Side-chain recognition between a nanobody and a Clostridium amidophosphoribosyltransferase

The starting design was a 118-residue nanobody modelled against a predicted amidophosphoribosyltransferase from Clostridium sp., where it sat across the ends of helices and their neighbouring loops. All structures and binding effects described here were computed rather than measured, and they may be mistaken.

Target sequence: MLIRDRILDLFYPPRCPICGRIPDRGLICRACADTLRYVDRQYCMKCGRPLEDGRAEYCGDCEKIRHAFDQGRSLLSYQGAVRQSLYRFKYANCREYARFYAAGICSRLGEFIQTREITVLASVPLHPARQKQRGYNQAALLAERIGAELGIPVEDRLLTRIKSTVPQKQLSGCQRKSNLDRAFQAGRKIQPEERILLIDDIYTTGATADAAAAALRQAGARRVYVITAAIGG

Starting nanobody: EVQLVESGGGLVQPGGSLRLSCAASDYTSNVYWTGWYRQAPGKGREFVAAIYRSGRTRYADSVKGRFTISRDNSKNTVYLQMNSLRAEDTAVYYCAAFIKREGYRLYWGQGTQVTVSS

The predicted pose of the binder on its target:
């Protein structure tokens, strides 16, 4: 728990990320916690997507698409109350929800992270317009808390957005695909011994994770992993 | 409860050397990494170096080439050899270890003072 959290809790107790009430204990109400769908038993060996058939090792997308990252995992299924919670996290200034999601990731995925000997955490950069609108990056809030709890350095600028001189309104469908392919760049050269964990709030198709991982690989990364708070699609 | 015990701090002149040691009070095969952080007066605690279970090492850019982290498995002790010390290396140095016991936890030592002064 960050020192900042101790001070803030005296004045602004944390609210449940599901119902918004102040829980009796911890970061989430017991009843709300019982409604969560964690991804913890049957999941894709590449992207971490829940699998309904226990015989499959990979989801359909990962059998068809070669992703740029080495492996991904997610804490929760992106559905029901989690969808509403993550919407508020993104758009309703519910920054404190980062405490809940980061603690869950550390508790349930800490072994995954530590066995891969992650040397640095990076967050997926937020579009400048959204950063200006809300003043924070959800992925950066998650990465800060995960790094503090697991003792892993966070580099804010390891991954940055490439500036675009062409307004999106003028882009065609083909140009939008190309724009995503070059959306990111590494902020520095990456040494072969570095093992990078990318943090983001939501995984859907993997397009963002692939673009981010490809940028890091182009800078020299040999091991890139991905963790998100929720996975859907 | 796991306790981390640091030793080897002290006063040294610029360009000198010190060797810090960190020993765990209990043996465990569930240590994922052991490392060092430091905190100068009025500043936040910053990463210095770590050694992972595999033997792989990592260093902060500010100490690369001057500091070496190593492990003696027979003594369950991790060392930080600090060479070419500078005034800006003056800080309290904390041993840290990430250990699985009854959960995943980051453990801290009490700290040892390193002072680099002429």
């Amino acid at each position: 728990m960050l020192i900042r959290d101790r001070i803030l809790d005296l004045f602004y107790p944390p609210r449940c990320p599901i119902c918004g009430r102040i829980p009796d204990r911890g970061l989430i109400c017991r009843a709300c916690a019982d409604t969560l769908r964690y991804v913890d038993r049957q999941y894709c060996m590449k992207c971490g997507r829940p699998l309904e058939d226990g015989r499959a090792e990979y989801c359909g997308d990962c059998e068809k698409i070669r992703h740029a990252f080495d492996q991904g995992r997610s804490l929760l299924s992106y559905q029901g109350a989690v969808r509403q919670s993550l919407y508020r996290f993104k758009y309703a200034n519910c920054r404190e929800y980062a405490r809940f999601y980061a603690a869950g990731i550390c508790s349930r995925l800490g072994e995954f992270i530590q066995t891969r000997e992650i040397t640095v955490l990076a967050s997926v950069p937020l579009h400048p317009a959204r950063q200006k609108q809300r003043g924070y990056n959800q992925a950066a809030l998650l990465a800060e808390r995960i790094g503090a709890e697991l003792g892993i350095p966070v580099e804010d600028r390891l991954l940055t957005r490439i500036k675009s001189t062409v307004p999106q309104k003028q882009l065609s469908g083909c140009q939008r695909k190309s724009n995503l392919d070059r959306a990111f760049q590494a902020g520095r050269k990456i040494q072969p011994e570095e093992r990078i964990l990318l943090i983001d709030d939501i995984y859907t198709t993997g397009a963002t994770a692939d673009a981010a991982a490809a940028a890091l690989r182009q800078a020299g990364a040999r091991r890139v992993y991905v963790i998100t708070a929720a996975i859907g699609g | 409860e796991v306790q981390l015990v640091e030793s080897g701090g002290g006063l040294v002149q610029p360009g000198g050397s010190l060797r810090l040691s960190c020993a765990a009070s209990d043996y465990t095969s569930n240590v994922y990494w052991t490392g060092w952080y430091r905190q100068a007066p009025g500043k936040g605690r910053e990463f210095v170096a770590a050694i992972y279970r595999s033997g792989r090492t990592r260093y902060a850019d500010s100490v690369k080439g001057r500091f070496t982290i190593s492990r003696d498995n027979s003594k369950n002790t991790v060392y930080l050899q600090m060479n070419s010390l500078r005034a800006e290396d003056t800080a309290v140095y904390y041993c840290a270890a990430f250990i699985k016991r009854e959960g995943y936890r980051l453990y801290w030592g009490q700290g040892t003072q390193v002072t680099v002064s002429s």

The nanobody's CDR2 loop gathered Y52, S54 and R56 around target E117, while its R58 reached target T119, E155 and E194. In CDR1, Y32 and W33 met target Q114. From CDR3, F98 lay against target Q114 and L150, L106 covered target G151, and K100 and Y104 engaged target E111. Framework residues Y37 and F47 added contacts to target G151 and P153, respectively. This design was the first reference, and each mutant was made from, and compared with, the best design up to that point.

The R56S mutant, edited in CDR2, was a far poorer predicted binder. Arginine had formed a salt bridge with target E117 and rested against target R195, despite their like charges. With serine, the nanobody could not be placed reliably. The salt bridge and the long side chain probably outweighed any repulsion, and a short, neutral residue could supply neither.

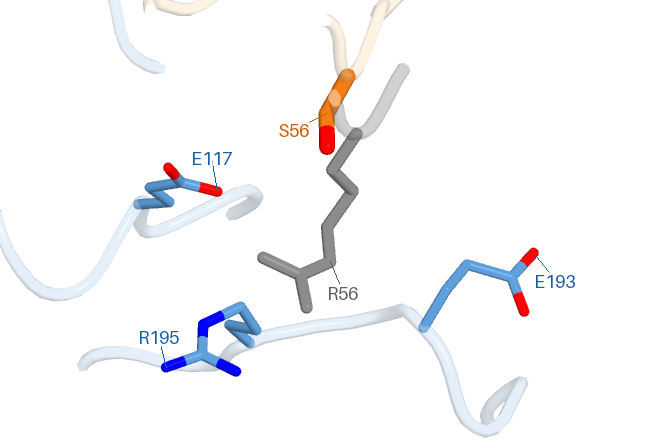
R56S is shown with the old side chain in gray, the new one in orange, and target E117, E193 and R195 in blue. Throughout, dashed lines are the polar contacts of just the one model drawn; the text counts only contacts that most of the models share.

Y52E, in the same loop, was expected to reduce affinity greatly. The tyrosine had lain against target E117 and T119 and hydrogen-bonded to the backbone of target I118. No dependable binding geometry emerged for the mutant. Glutamate removed the ring and would have brought a negative charge close to target E117, either of which could have been costly.

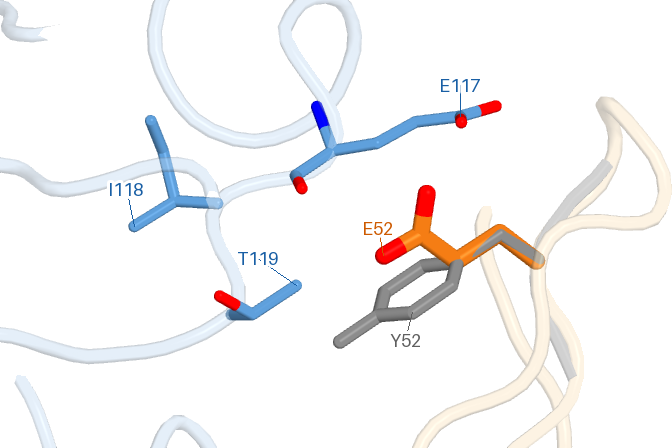
The Y52E mutant is laid onto the reference pose beside target E117, I118 and T119.

With Y32N in CDR1, predicted affinity decreased sharply. The aromatic ring had rested on target Q114, and without it the nanobody's position became uncertain. Asparagine is polar like the tyrosine hydroxyl, but presumably offered too little surface to cover this part of the helix.

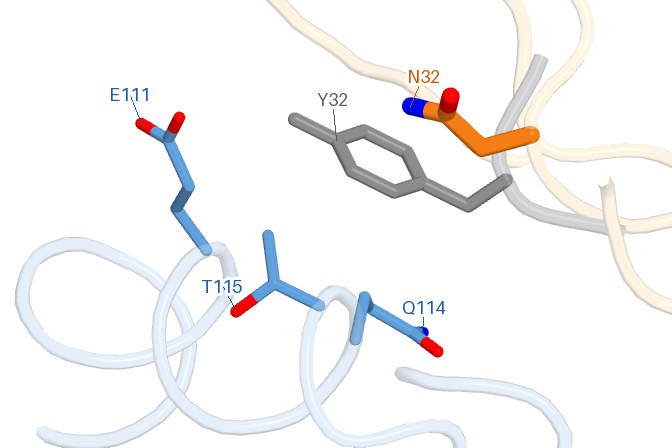
Y32N is superimposed on the reference pose, with target E111, Q114 and T115.

The CDR3 mutant Y104H was a better predicted binder and became the reference. Tyrosine had both touched target E111 and hydrogen-bonded to it, whereas the smaller histidine ring kept the contact without the bond. These contacts did not explain the gain, although they suggested that the bond was dispensable.

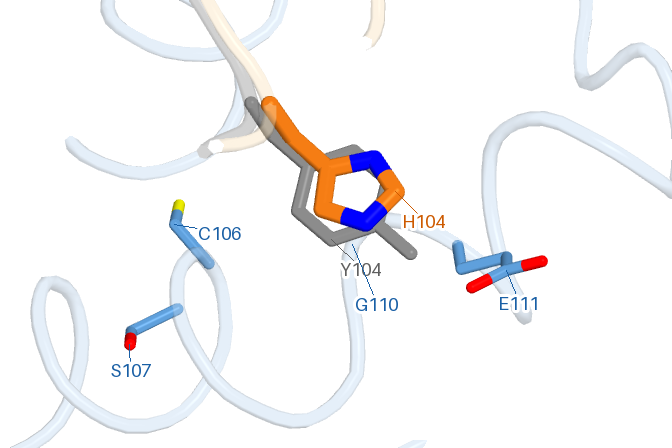
Y104H appears alongside target C106, S107, G110 and E111.

L106F, made nearby on the design carrying H104, greatly decreased predicted affinity. Leucine had sat against target G151, and the phenylalanine mutant had no convincing placement. Because glycine lacks a side chain, a partner can approach its backbone closely, and the larger, rigid ring may not have fitted the space that leucine occupied.

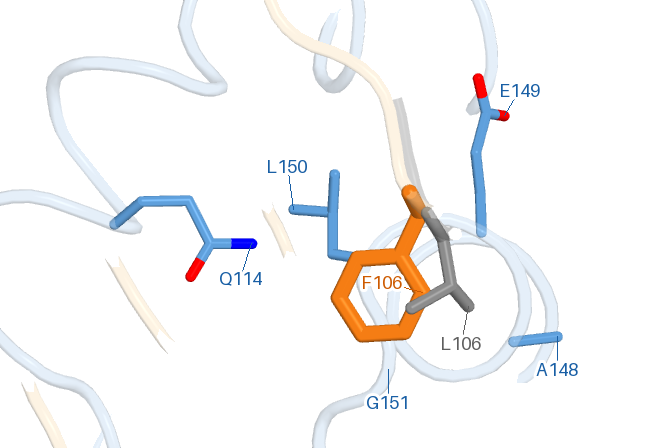
L106F is overlaid on the reference pose among target Q114, A148, E149, L150 and G151.

F98L, also in CDR3, gave a much poorer predicted binder. Leucine still touched target Q114 and L150, as phenylalanine had, but binder W33 lost its hydrogen bond to target Q114. Binder Y32 and H104 gained hydrogen bonds to target E111, which evidently did not compensate. The larger ring may have held the surrounding interface in register, so that keeping the same partners was not enough to keep the same fit.

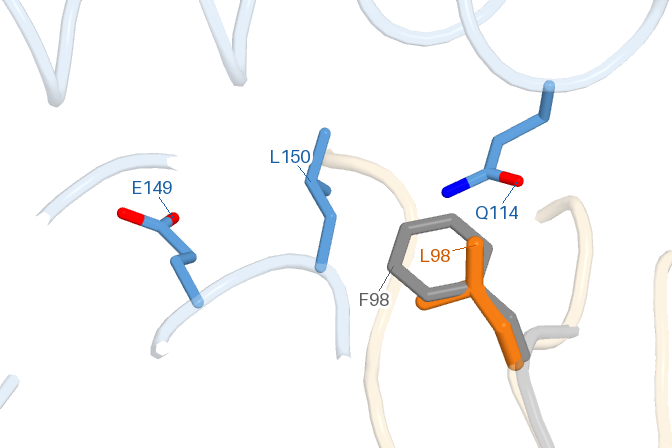
F98L is drawn with target Q114, E149 and L150.

The CDR2 edit Y52W was expected to reduce affinity by a wide margin. In the current reference, tyrosine contacted target E117 and T119, though it no longer showed the backbone hydrogen bond seen at the start. Tryptophan kept only the contact with target E117. Taken with Y52E, this suggested that the site favored the size and shape of tyrosine, and that aromatic character alone was insufficient.

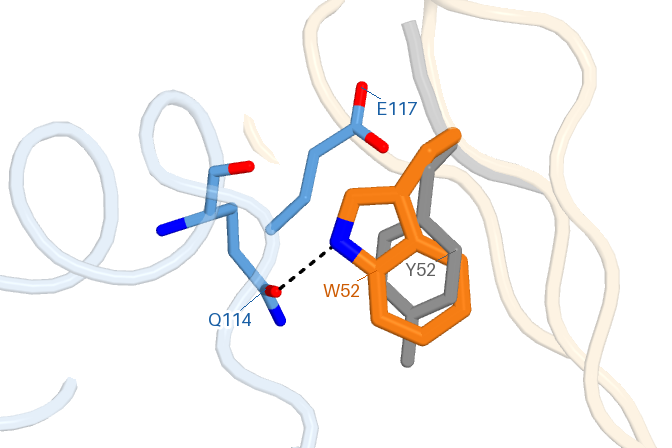
Y52W is shown near target Q114 and E117, with the old binder laid onto the new pose.

With R58Y in CDR2, predicted affinity increased, and the reference now carried R58Y/Y104H. In the preceding reference, arginine had touched target T119 and stood near the like charge of target R188, without the salt bridges it had made in the starting design. Tyrosine spread across target T119, E193 and E194 and hydrogen-bonded to the last of these. The gain plausibly came from removing a repulsion while adding a broad ring whose hydroxyl could still engage a carboxylate.

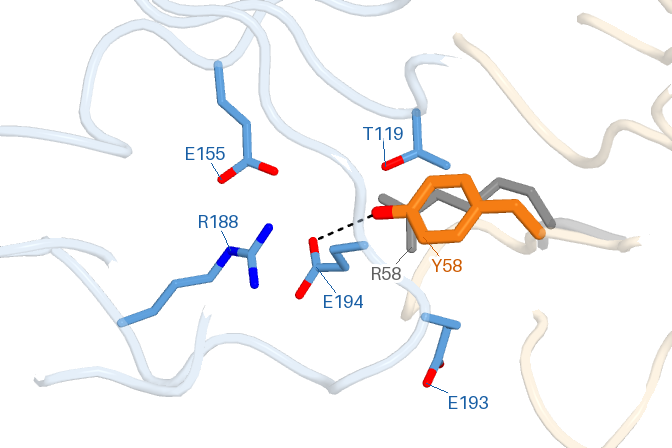
R58Y is seen with target T119, E155, R188, E193 and E194.

S54P, in the same loop, produced a far poorer predicted binder. Serine had hydrogen-bonded to target E117 through both its backbone and its side chain, and the mutant yielded no trustworthy complex. Proline has neither a backbone NH nor a hydroxyl to offer a carboxylate, and its ring may also have distorted the loop.

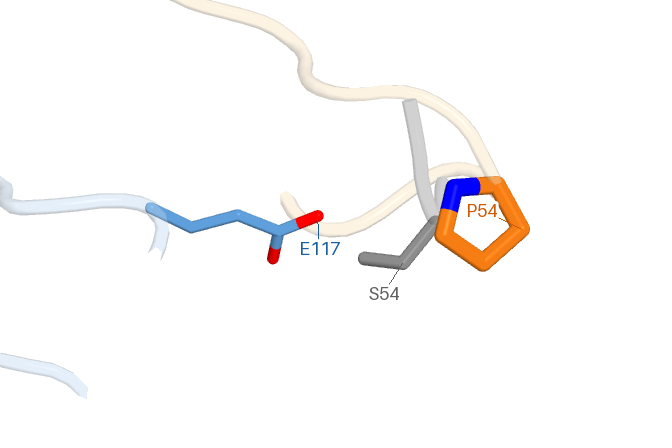
S54P is placed on the reference pose next to target E117.

S54N was expected to reduce affinity severely. Asparagine retained a backbone NH and a side chain able to donate hydrogen bonds, yet how this mutant would sit was also unresolved. The two edits together suggested that the close approach to target E117 depended on a small residue with a hydroxyl at just the reach of serine.

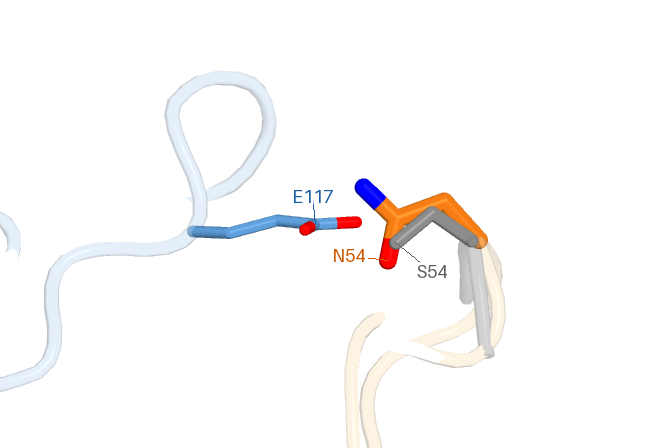
S54N is superimposed on the reference pose beside target E117.

Y58L caused a large decrease in predicted affinity, so tyrosine was retained. Leucine could not reproduce the hydrogen bond to target E194 or present a flat face to target T119 and E193, and the nanobody had no well-defined placement. Since leucine is also neutral, the earlier benefit of tyrosine probably involved more than removal of the positive charge.

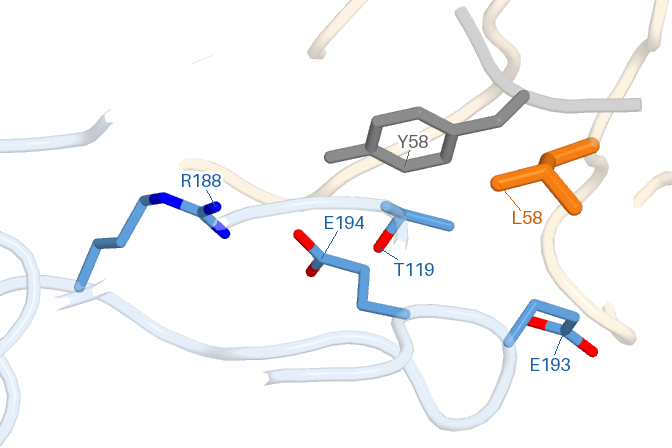
Y58L is shown among target T119, R188, E193 and E194.

The CDR2 edit R53K left predicted affinity about the same and was not carried forward. Arginine and lysine each only grazed target E117. Elsewhere, binder Y58 lost its contact with target E193 at no evident cost. Position 53 appeared peripheral enough to accept another long, positive side chain.

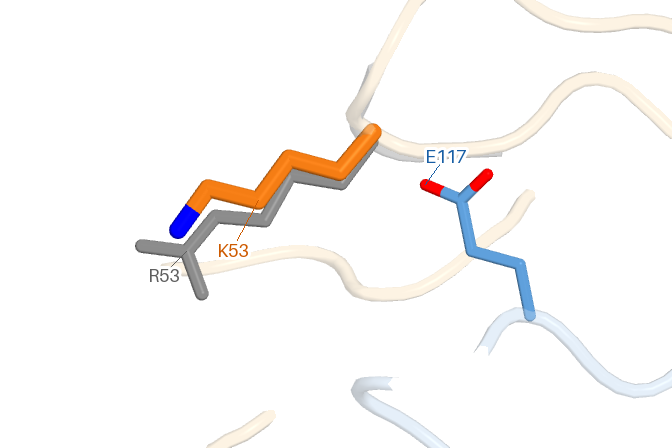
R53K is drawn beside target E117.

The CDR1 mutant Y32D was a much poorer predicted binder. It gave up the ring that had rested on target Q114, and no reliable arrangement of the complex was found. Repulsion from nearby target E111 might have contributed, but neutral asparagine had also fared badly, making loss of the ring the simpler explanation.

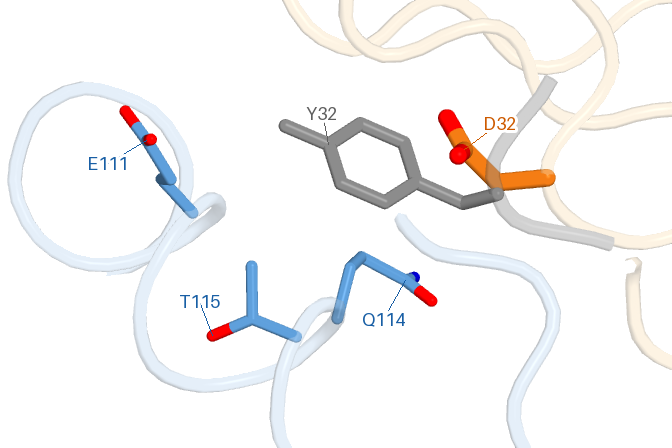
Y32D appears with target E111, Q114 and T115.

With Y32F, predicted affinity was essentially unchanged, and the reference kept its tyrosine. Phenylalanine preserved the contact with target Q114 and also touched target E111 and T115, without a clear benefit. Set against asparagine and aspartate, it indicated that the ring mattered at this position and the hydroxyl contributed little.

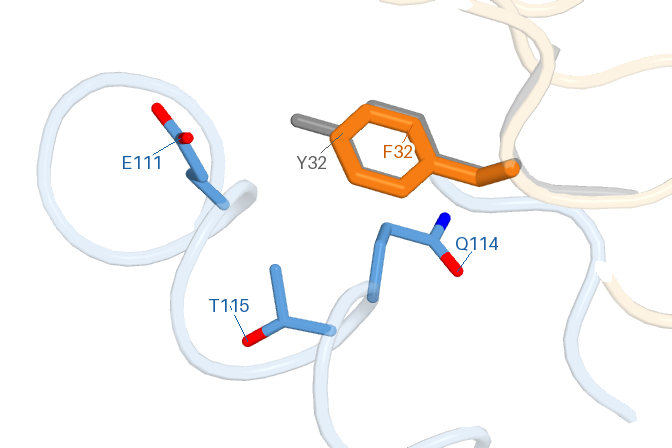
Y32F is seen alongside target E111, Q114 and T115.

The best design overall was R58Y/Y104H, a far better predicted binder than the starting nanobody. Its confidently modelled interface retained most of the original contacts and included a salt bridge from framework K64 to target E193. Binder H104 was not among the main contacts in this complex, leaving the basis of its benefit uncertain.

Final nanobody: EVQLVESGGGLVQPGGSLRLSCAASDYTSNVYWTGWYRQAPGKGREFVAAIYRSGRTYYADSVKGRFTISRDNSKNTVYLQMNSLRAEDTAVYYCAAFIKREGHRLYWGQGTQVTVSS

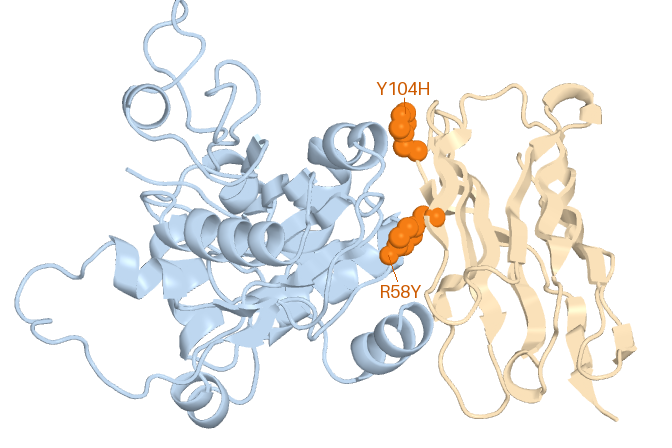
The whole final complex is shown with the target in pale blue, the binder in pale orange, and the edited side chains Y58 and H104 as orange spheres.

The predictions favored a binder that surrounded target E117 with a tyrosine at position 52, a small hydrogen-bonding serine at 54 and a long, positive arginine at 56. Around target Q114 they favored aromatic rings, either tyrosine or phenylalanine at binder position 32 and phenylalanine at 98, with leucine at 106 against target G151. Tyrosine at binder position 58 suited the surface formed by target T119, E193 and E194 better than arginine or leucine, and histidine was preferred to tyrosine at 104. Binder W33, Y37, F47, K64 and K100 also made up the modelled interface, although no edit tested them.

The changes to avoid, on the same predictions, were short polar residues at binder positions 32 and 56, glutamate or tryptophan at 52, proline or asparagine at 54, leucine in place of the rings at 58 and 98, and a bulkier ring at 106. Although the site was rich in glutamates, it appeared to reward a closely fitting shape as well as complementary charge.